Target, a CENP-V/GFA domain-containing protein from Aspergillus: MSSSNSGSCLCGAVKYGLSDAPEVCYMCHCNSCQKVSGSAFTANCLYKRENLNIIQGHGVIKTYSDQATFSGQALERSFCDTCGSNLFLQSKLLGEMGMVAVPSGTIDDRTELRPKIEAWCQSRRSWLSGVEGTEQKEKQ

Starting minibinder: DLEREIARLALASYRRLREMFREARGNPNVSATVSFDDVDGELMMTIEFYDDDDDDDDEPAMIAYVLFRPRDGKIVVIIIMAYQ

All structures and binding effects here are model predictions, and experiments might show something different.

## Step 1: P60D

Does P60D improve, impair or maintain binding? It likely impairs it severely. The binder's loop residue P60 rests against target W120, and with aspartate there, no reliable complex emerges. A charged group probably makes a poor partner for that indole ring. The starting design remains the current lead.

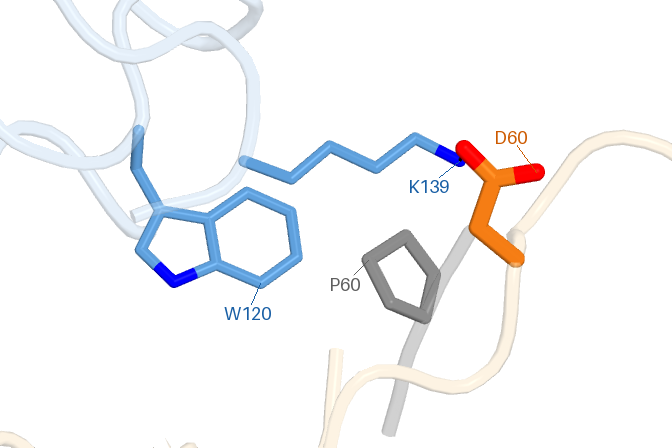
P60D near target W120 and K139, with the old side chain gray, the new one orange and target residues blue. Throughout, dashed lines are the polar contacts of just the one model drawn; only those that persist from model to model count as bonds in the text.

## Step 2: I63T+A82M

What is your verdict on I63T+A82M: tighter, looser or the same binding? About the same, as predicted here, so neither is kept. On binder strand 3, threonine retains isoleucine's contact with target W120. On strand 4, methionine reaches beyond W120 to target Y26, C28 and A119, without a net benefit for the pair.

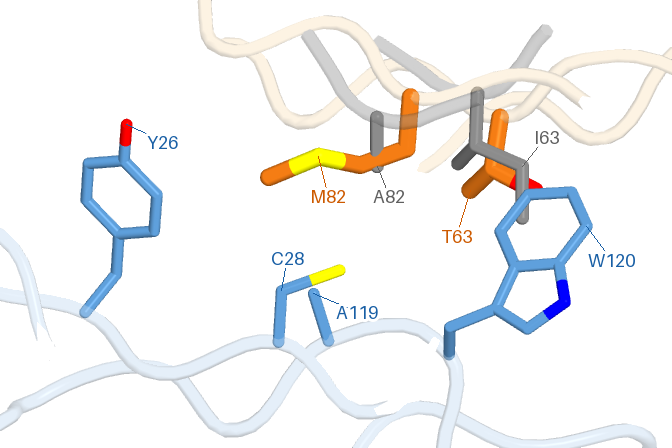
I63T+A82M with target Y26, C28, A119 and W120.

## Step 3: Y65L+I79H

Would you expect Y65L+I79H to strengthen, weaken or preserve binding? It weakens it, by this estimate. On binder strand 3, Y65 lies against target I117 and A119, whereas leucine meets K137 and Q140 instead. On strand 4, H79 still touches target M97 but is more polar than isoleucine. Either mutation could be responsible, and both are dropped.

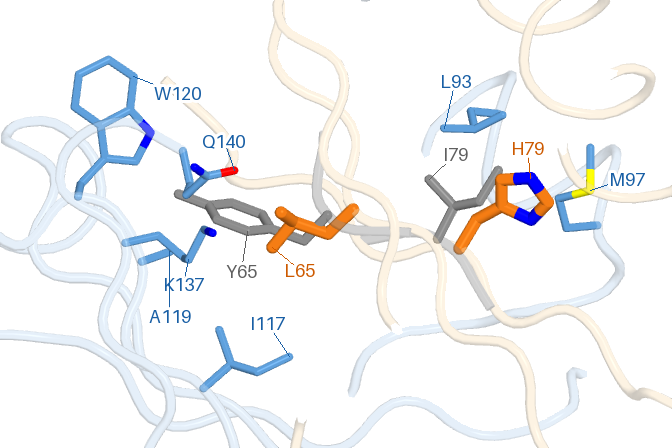
Y65L+I79H with target M97, I117, A119, K137 and Q140.

## Step 4: P60Q+A82W

Is binding improved, impaired or maintained by P60Q+A82W? It is likely much impaired. Both original binder residues touch target W120, and the variant cannot be placed with confidence. A polar glutamine or an oversized tryptophan might be the cause; this pair cannot separate them.

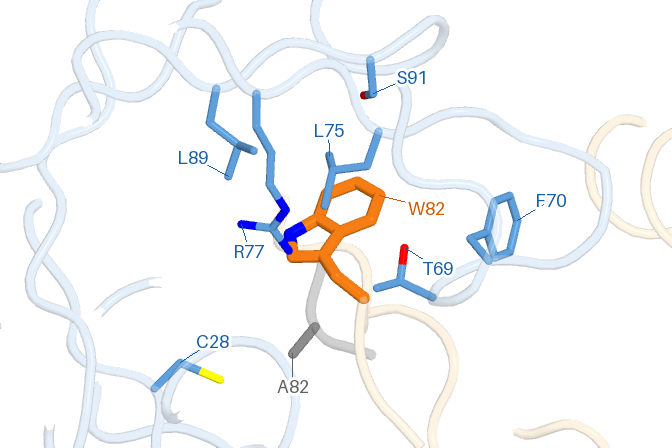
A82W, overlaid on the earlier pose, near target C28, T69, F70 and L75.

## Step 5: R16P+I79M

Tighter, looser or the same with R16P+I79M? Far looser, the prediction says, with no dependable binding mode. Binder R16 forms a salt bridge with target E96, and binder I79 touches target M97. Proline removes the charge and may distort helix 1, though methionine could share the blame.

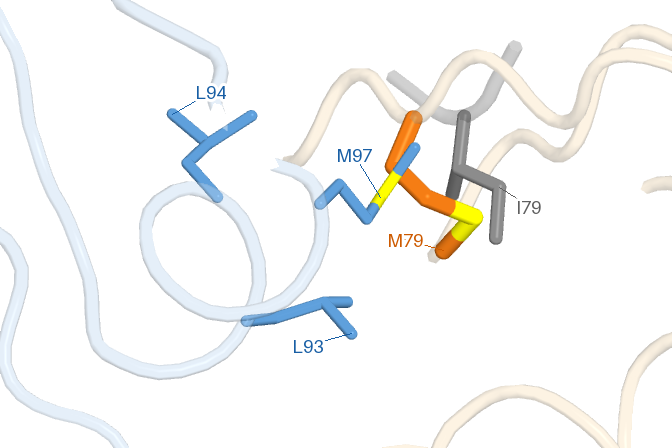
I79M beside target L93, L94 and M97.

## Step 6: Y65Q

Does Y65Q strengthen, weaken or preserve binding? It weakens it greatly, by this estimate. The binder loses the ring that covers target I117 and A119, and its placement becomes uncertain. Flexible, polar glutamine seems a poor substitute on this nonpolar patch.

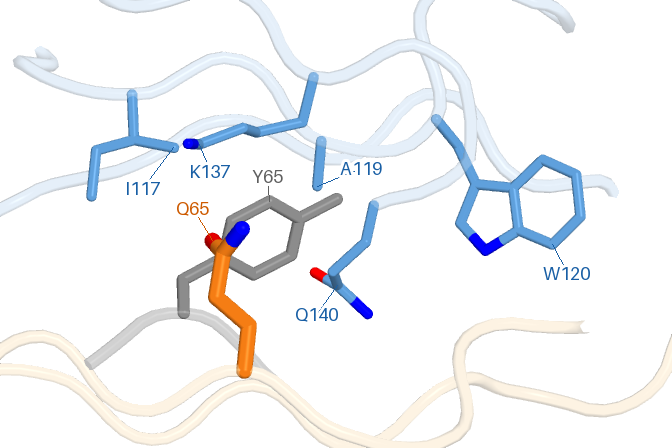
Y65Q near target I117, A119 and W120.

## Step 7: P60Q

Can you estimate whether P60Q alone improves, impairs or maintains binding? It likely impairs it sharply. Replacing the proline against target W120 again leaves no convincing complex. This mutation is therefore enough to account for step 4, and the effect of A82W remains unknown.

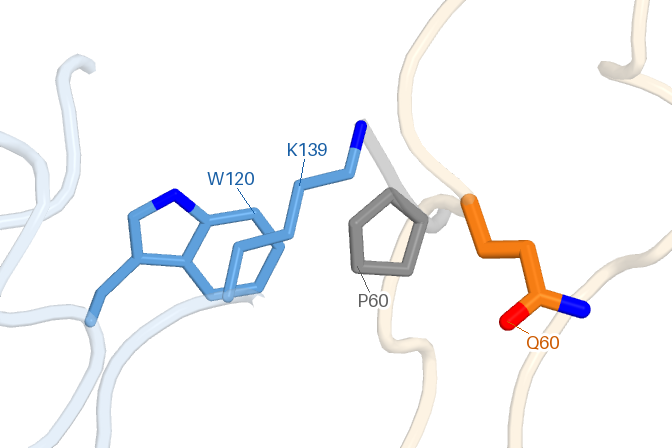
P60Q, overlaid on the earlier pose, with target W120 and K139.

## Step 8: D37S

How would you call D37S: tighter, looser or the same? Tighter, as computed, and this variant becomes the current lead. On binder strand 1, D37 only grazes target K137, and serine has no stable partner. Binder E42 also loses its salt bridge to target K116. These contacts do not explain the gain.

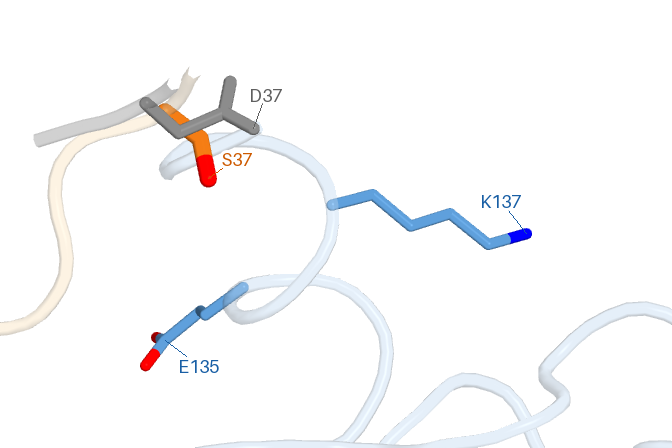
D37S near target E135 and K137.

## Step 9: I80F

Will I80F strengthen, weaken or preserve binding? It weakens it drastically, by this estimate. I80, on binder strand 4, sits against target Y26, and the variant has no trustworthy docked arrangement. Phenylalanine is also hydrophobic, so its size or shape is the probable obstacle.

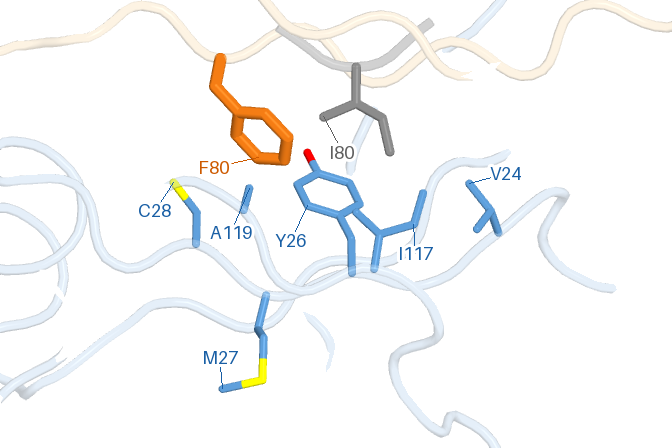
I80F, overlaid on the earlier pose, among target V24, Y26 and I117.

## Step 10: E48R+Y83A

Does E48R+Y83A improve, impair or maintain binding? It likely impairs it heavily, leaving the binder's position unresolved. Alanine removes the loop ring that leans on target F70, a plausible cause. E48, on binder strand 2, has no lasting target contact, but reversing its charge may matter too.

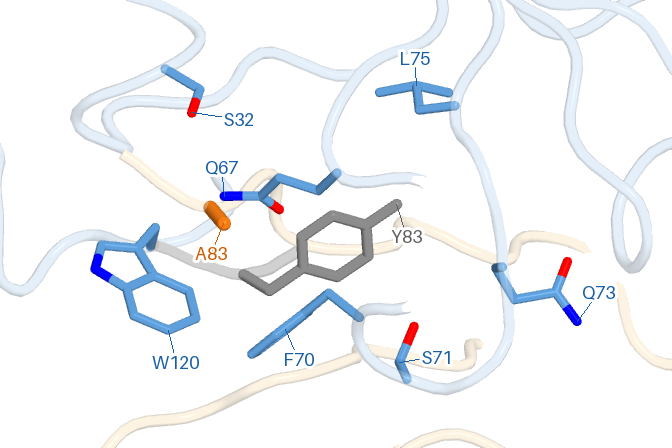
Y83A, overlaid on the earlier pose, near target F70, S71 and Q73.

## Step 11: M62F+I80E

What is your verdict on M62F+I80E: tighter, looser or the same? Much looser, by prediction. On binder strand 3, F62 settles against target S71, which methionine only brushed. Binder E80 still touches target Y26 and hydrogen-bonds to it, but binder Y65 and I79 lose target I117 and L93, respectively. Burying a charge may cost more than the hydrogen bond repays, although I80E is not tested alone.

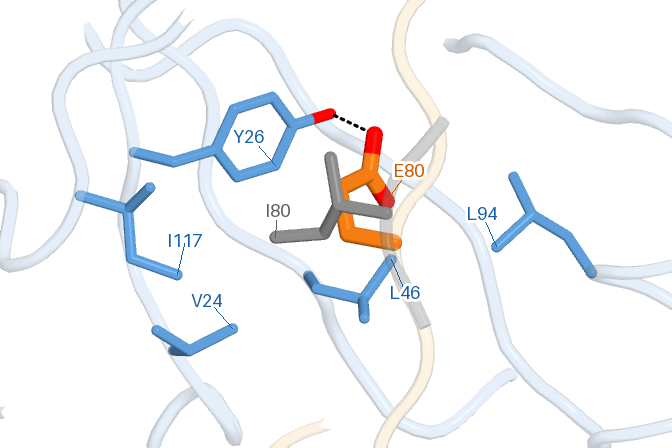
I80E among target V24, Y26, L46 and I117.

## Step 12: L17I+I63V

Would L17I+I63V strengthen, weaken or preserve binding? It preserves it, by this estimate, and the current lead stands. Binder position 17, in helix 1, gives up only a faint contact with target L93. The smaller valine at 63 still reaches target W120, so little appears to be lost.

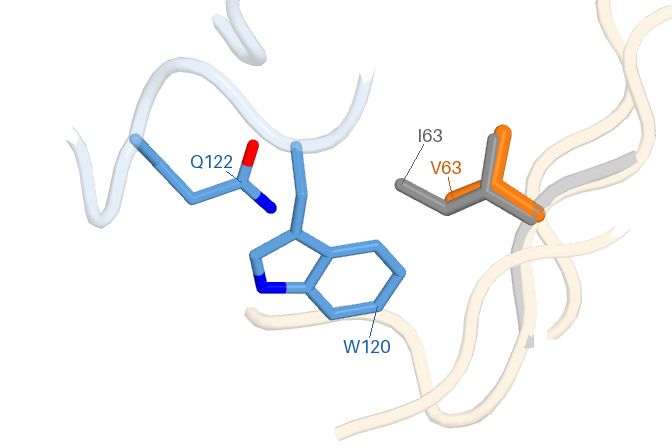
I63V beside target W120 and Q122.

## Step 13: F21V+A61V

Is binding improved, impaired or maintained by F21V+A61V? It is likely improved, and both mutations join D37S in the current lead. In binder helix 1, F21 has no steady contact going into this step, whereas V21 nestles against target F70. On strand 3, V61 keeps alanine's glancing contact with target W120 and also skims F70. Binder M81 gains contact with F70 too. A snugger hydrophobic fit around that ring may explain the pair's gain.

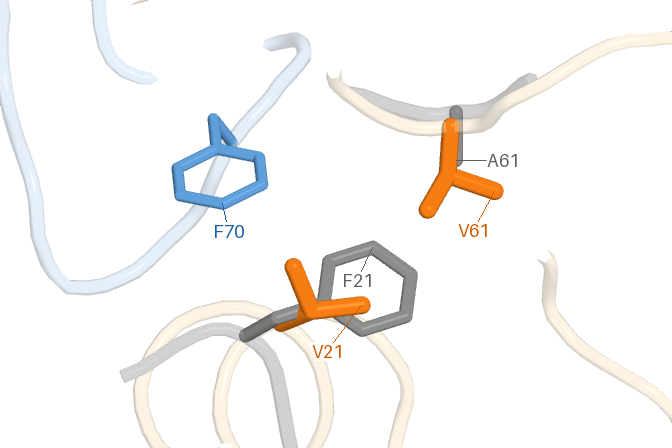
F21V+A61V with target F70.

## Step 14: M20F+E59R

Tighter, looser or the same with M20F+E59R? Looser, as modelled. In binder helix 1, M20 touches target F70 and Q73; phenylalanine keeps Q73 but trades F70 for L93. Binder M81 loses F70 as well, while loop position 59, previously free, just brushes target Q122. Uncovering F70 may be the cost, though the charge reversal could contribute.

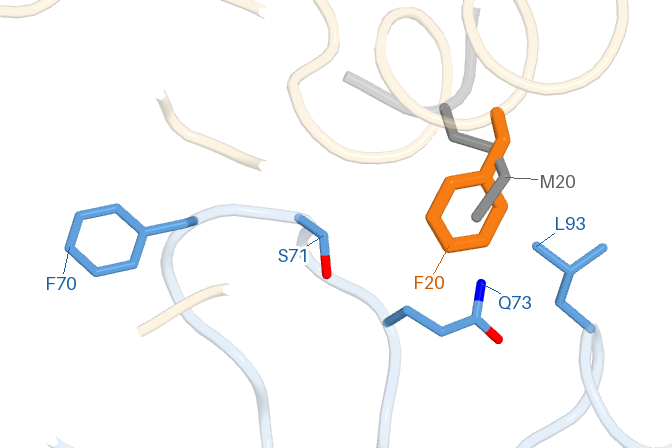
M20F near target F70, Q73 and L93.

## Step 15: E48D+I63Q

Do you expect E48D+I63Q to strengthen, weaken or preserve binding? It preserves it, by this estimate. Binder D48 picks up target K137, and binder Q63 stays against target W120 while hydrogen-bonding to its backbone. Binder Y65 shifts its own hydrogen bond from that backbone to that of target E118. The changes seem to balance, and neither mutation is kept.

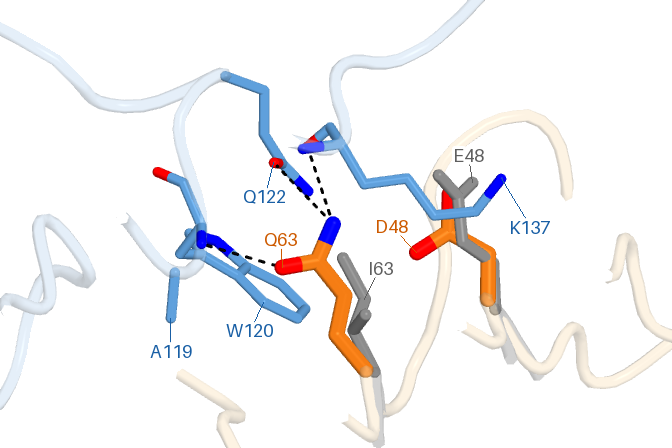
E48D+I63Q with target A119, W120 and K137.

## Step 16: E48D+P60I

Does E48D+P60I improve, impair or maintain binding? It likely maintains it, leaving the current lead unchanged. Binder D48 gains a salt bridge to target K137, and isoleucine takes over proline's contact with target W120. Set beside aspartate and glutamine, this suggests that position 60 needs nonpolar character, although the new bridge could mask a cost.

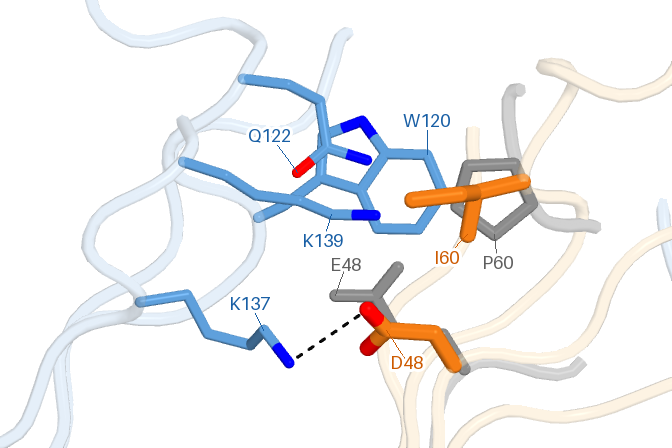
E48D+P60I with target W120, K137 and K139.

## Step 17: E59R+Y65F

How would you call E59R+Y65F: tighter, looser or the same? Far looser, as computed. Binder F65 still covers target I117 and A119, but lacks tyrosine's contact with K137 and hydrogen bond to the W120 backbone. Binder R59 only grazes target W120 and S123. The missing hydroxyl may matter, yet E59R also appears in the setback at step 14.

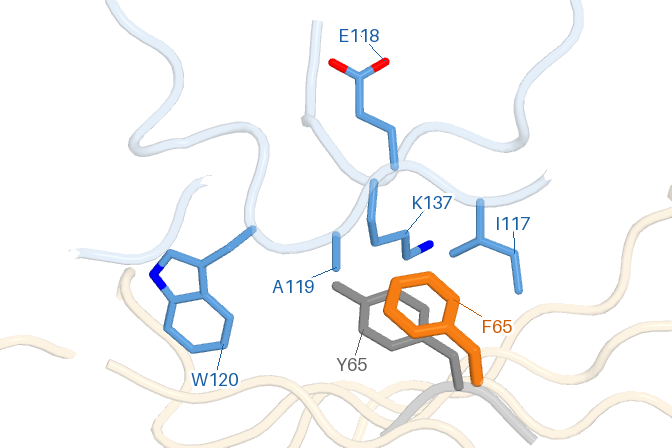
Y65F with target I117, A119, W120 and K137.

## Step 18: M20Y+Y83L

Will M20Y+Y83L strengthen, weaken or preserve binding? It weakens it, by this estimate. Binder Y20 exchanges target F70 for L93, and binder L83 keeps target T69 but releases F70. Binder V21 also parts from that ring. Poorer enclosure of F70 is a reasonable explanation, with neither mutation singled out.

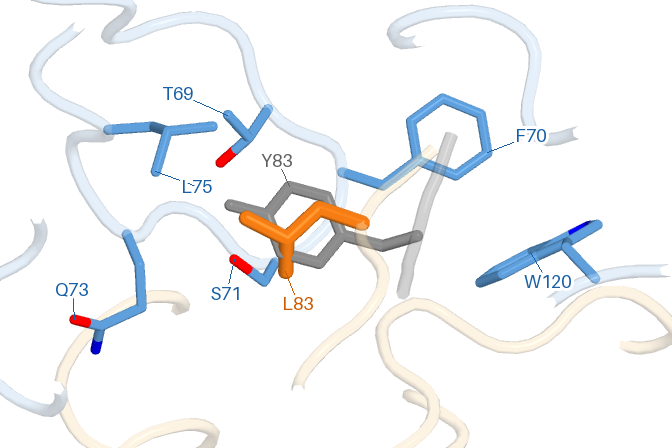
Y83L near target T69, F70 and Q73.

## What this target wants

The best design overall, D37S+F21V+A61V, is predicted to bind far better than the start: DLEREIARLALASYRRLREMVREARGNPNVSATVSFSDVDGELMMTIEFYDDDDDDDDEPVMIAYVLFRPRDGKIVVIIIMAYQ

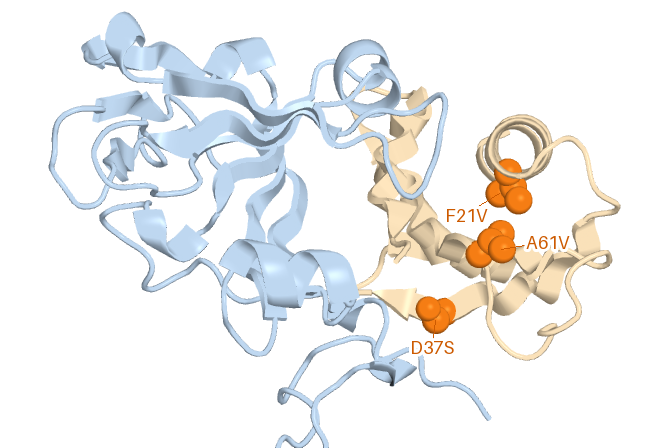
The final complex, with the target pale blue, the binder pale orange and the mutated side chains as orange spheres.

The predictions favor hydrophobic cover for two target rings: F70, surrounded by binder M20, V21, A24, M62, M81 and Y83, and W120, met by binder P60 and I63. Position 60 fares best when nonpolar, while 63 tolerates threonine, valine and glutamine in the pairs tried.

They also favor tyrosine at 65 against target I117 and A119, isoleucine at 80 against target Y26, and serine over aspartate at 37. Binder R16, D40 and the R69/R71 pair supply salt bridges to target E96, K116 and E23, respectively, though their individual value is untested.

The predictions argue against aspartate or glutamine at 60, replacing Y65, bulk or charge at 80, and combinations that uncover target F70 or put proline in helix 1. Extra contacts alone do not ensure tighter predicted binding.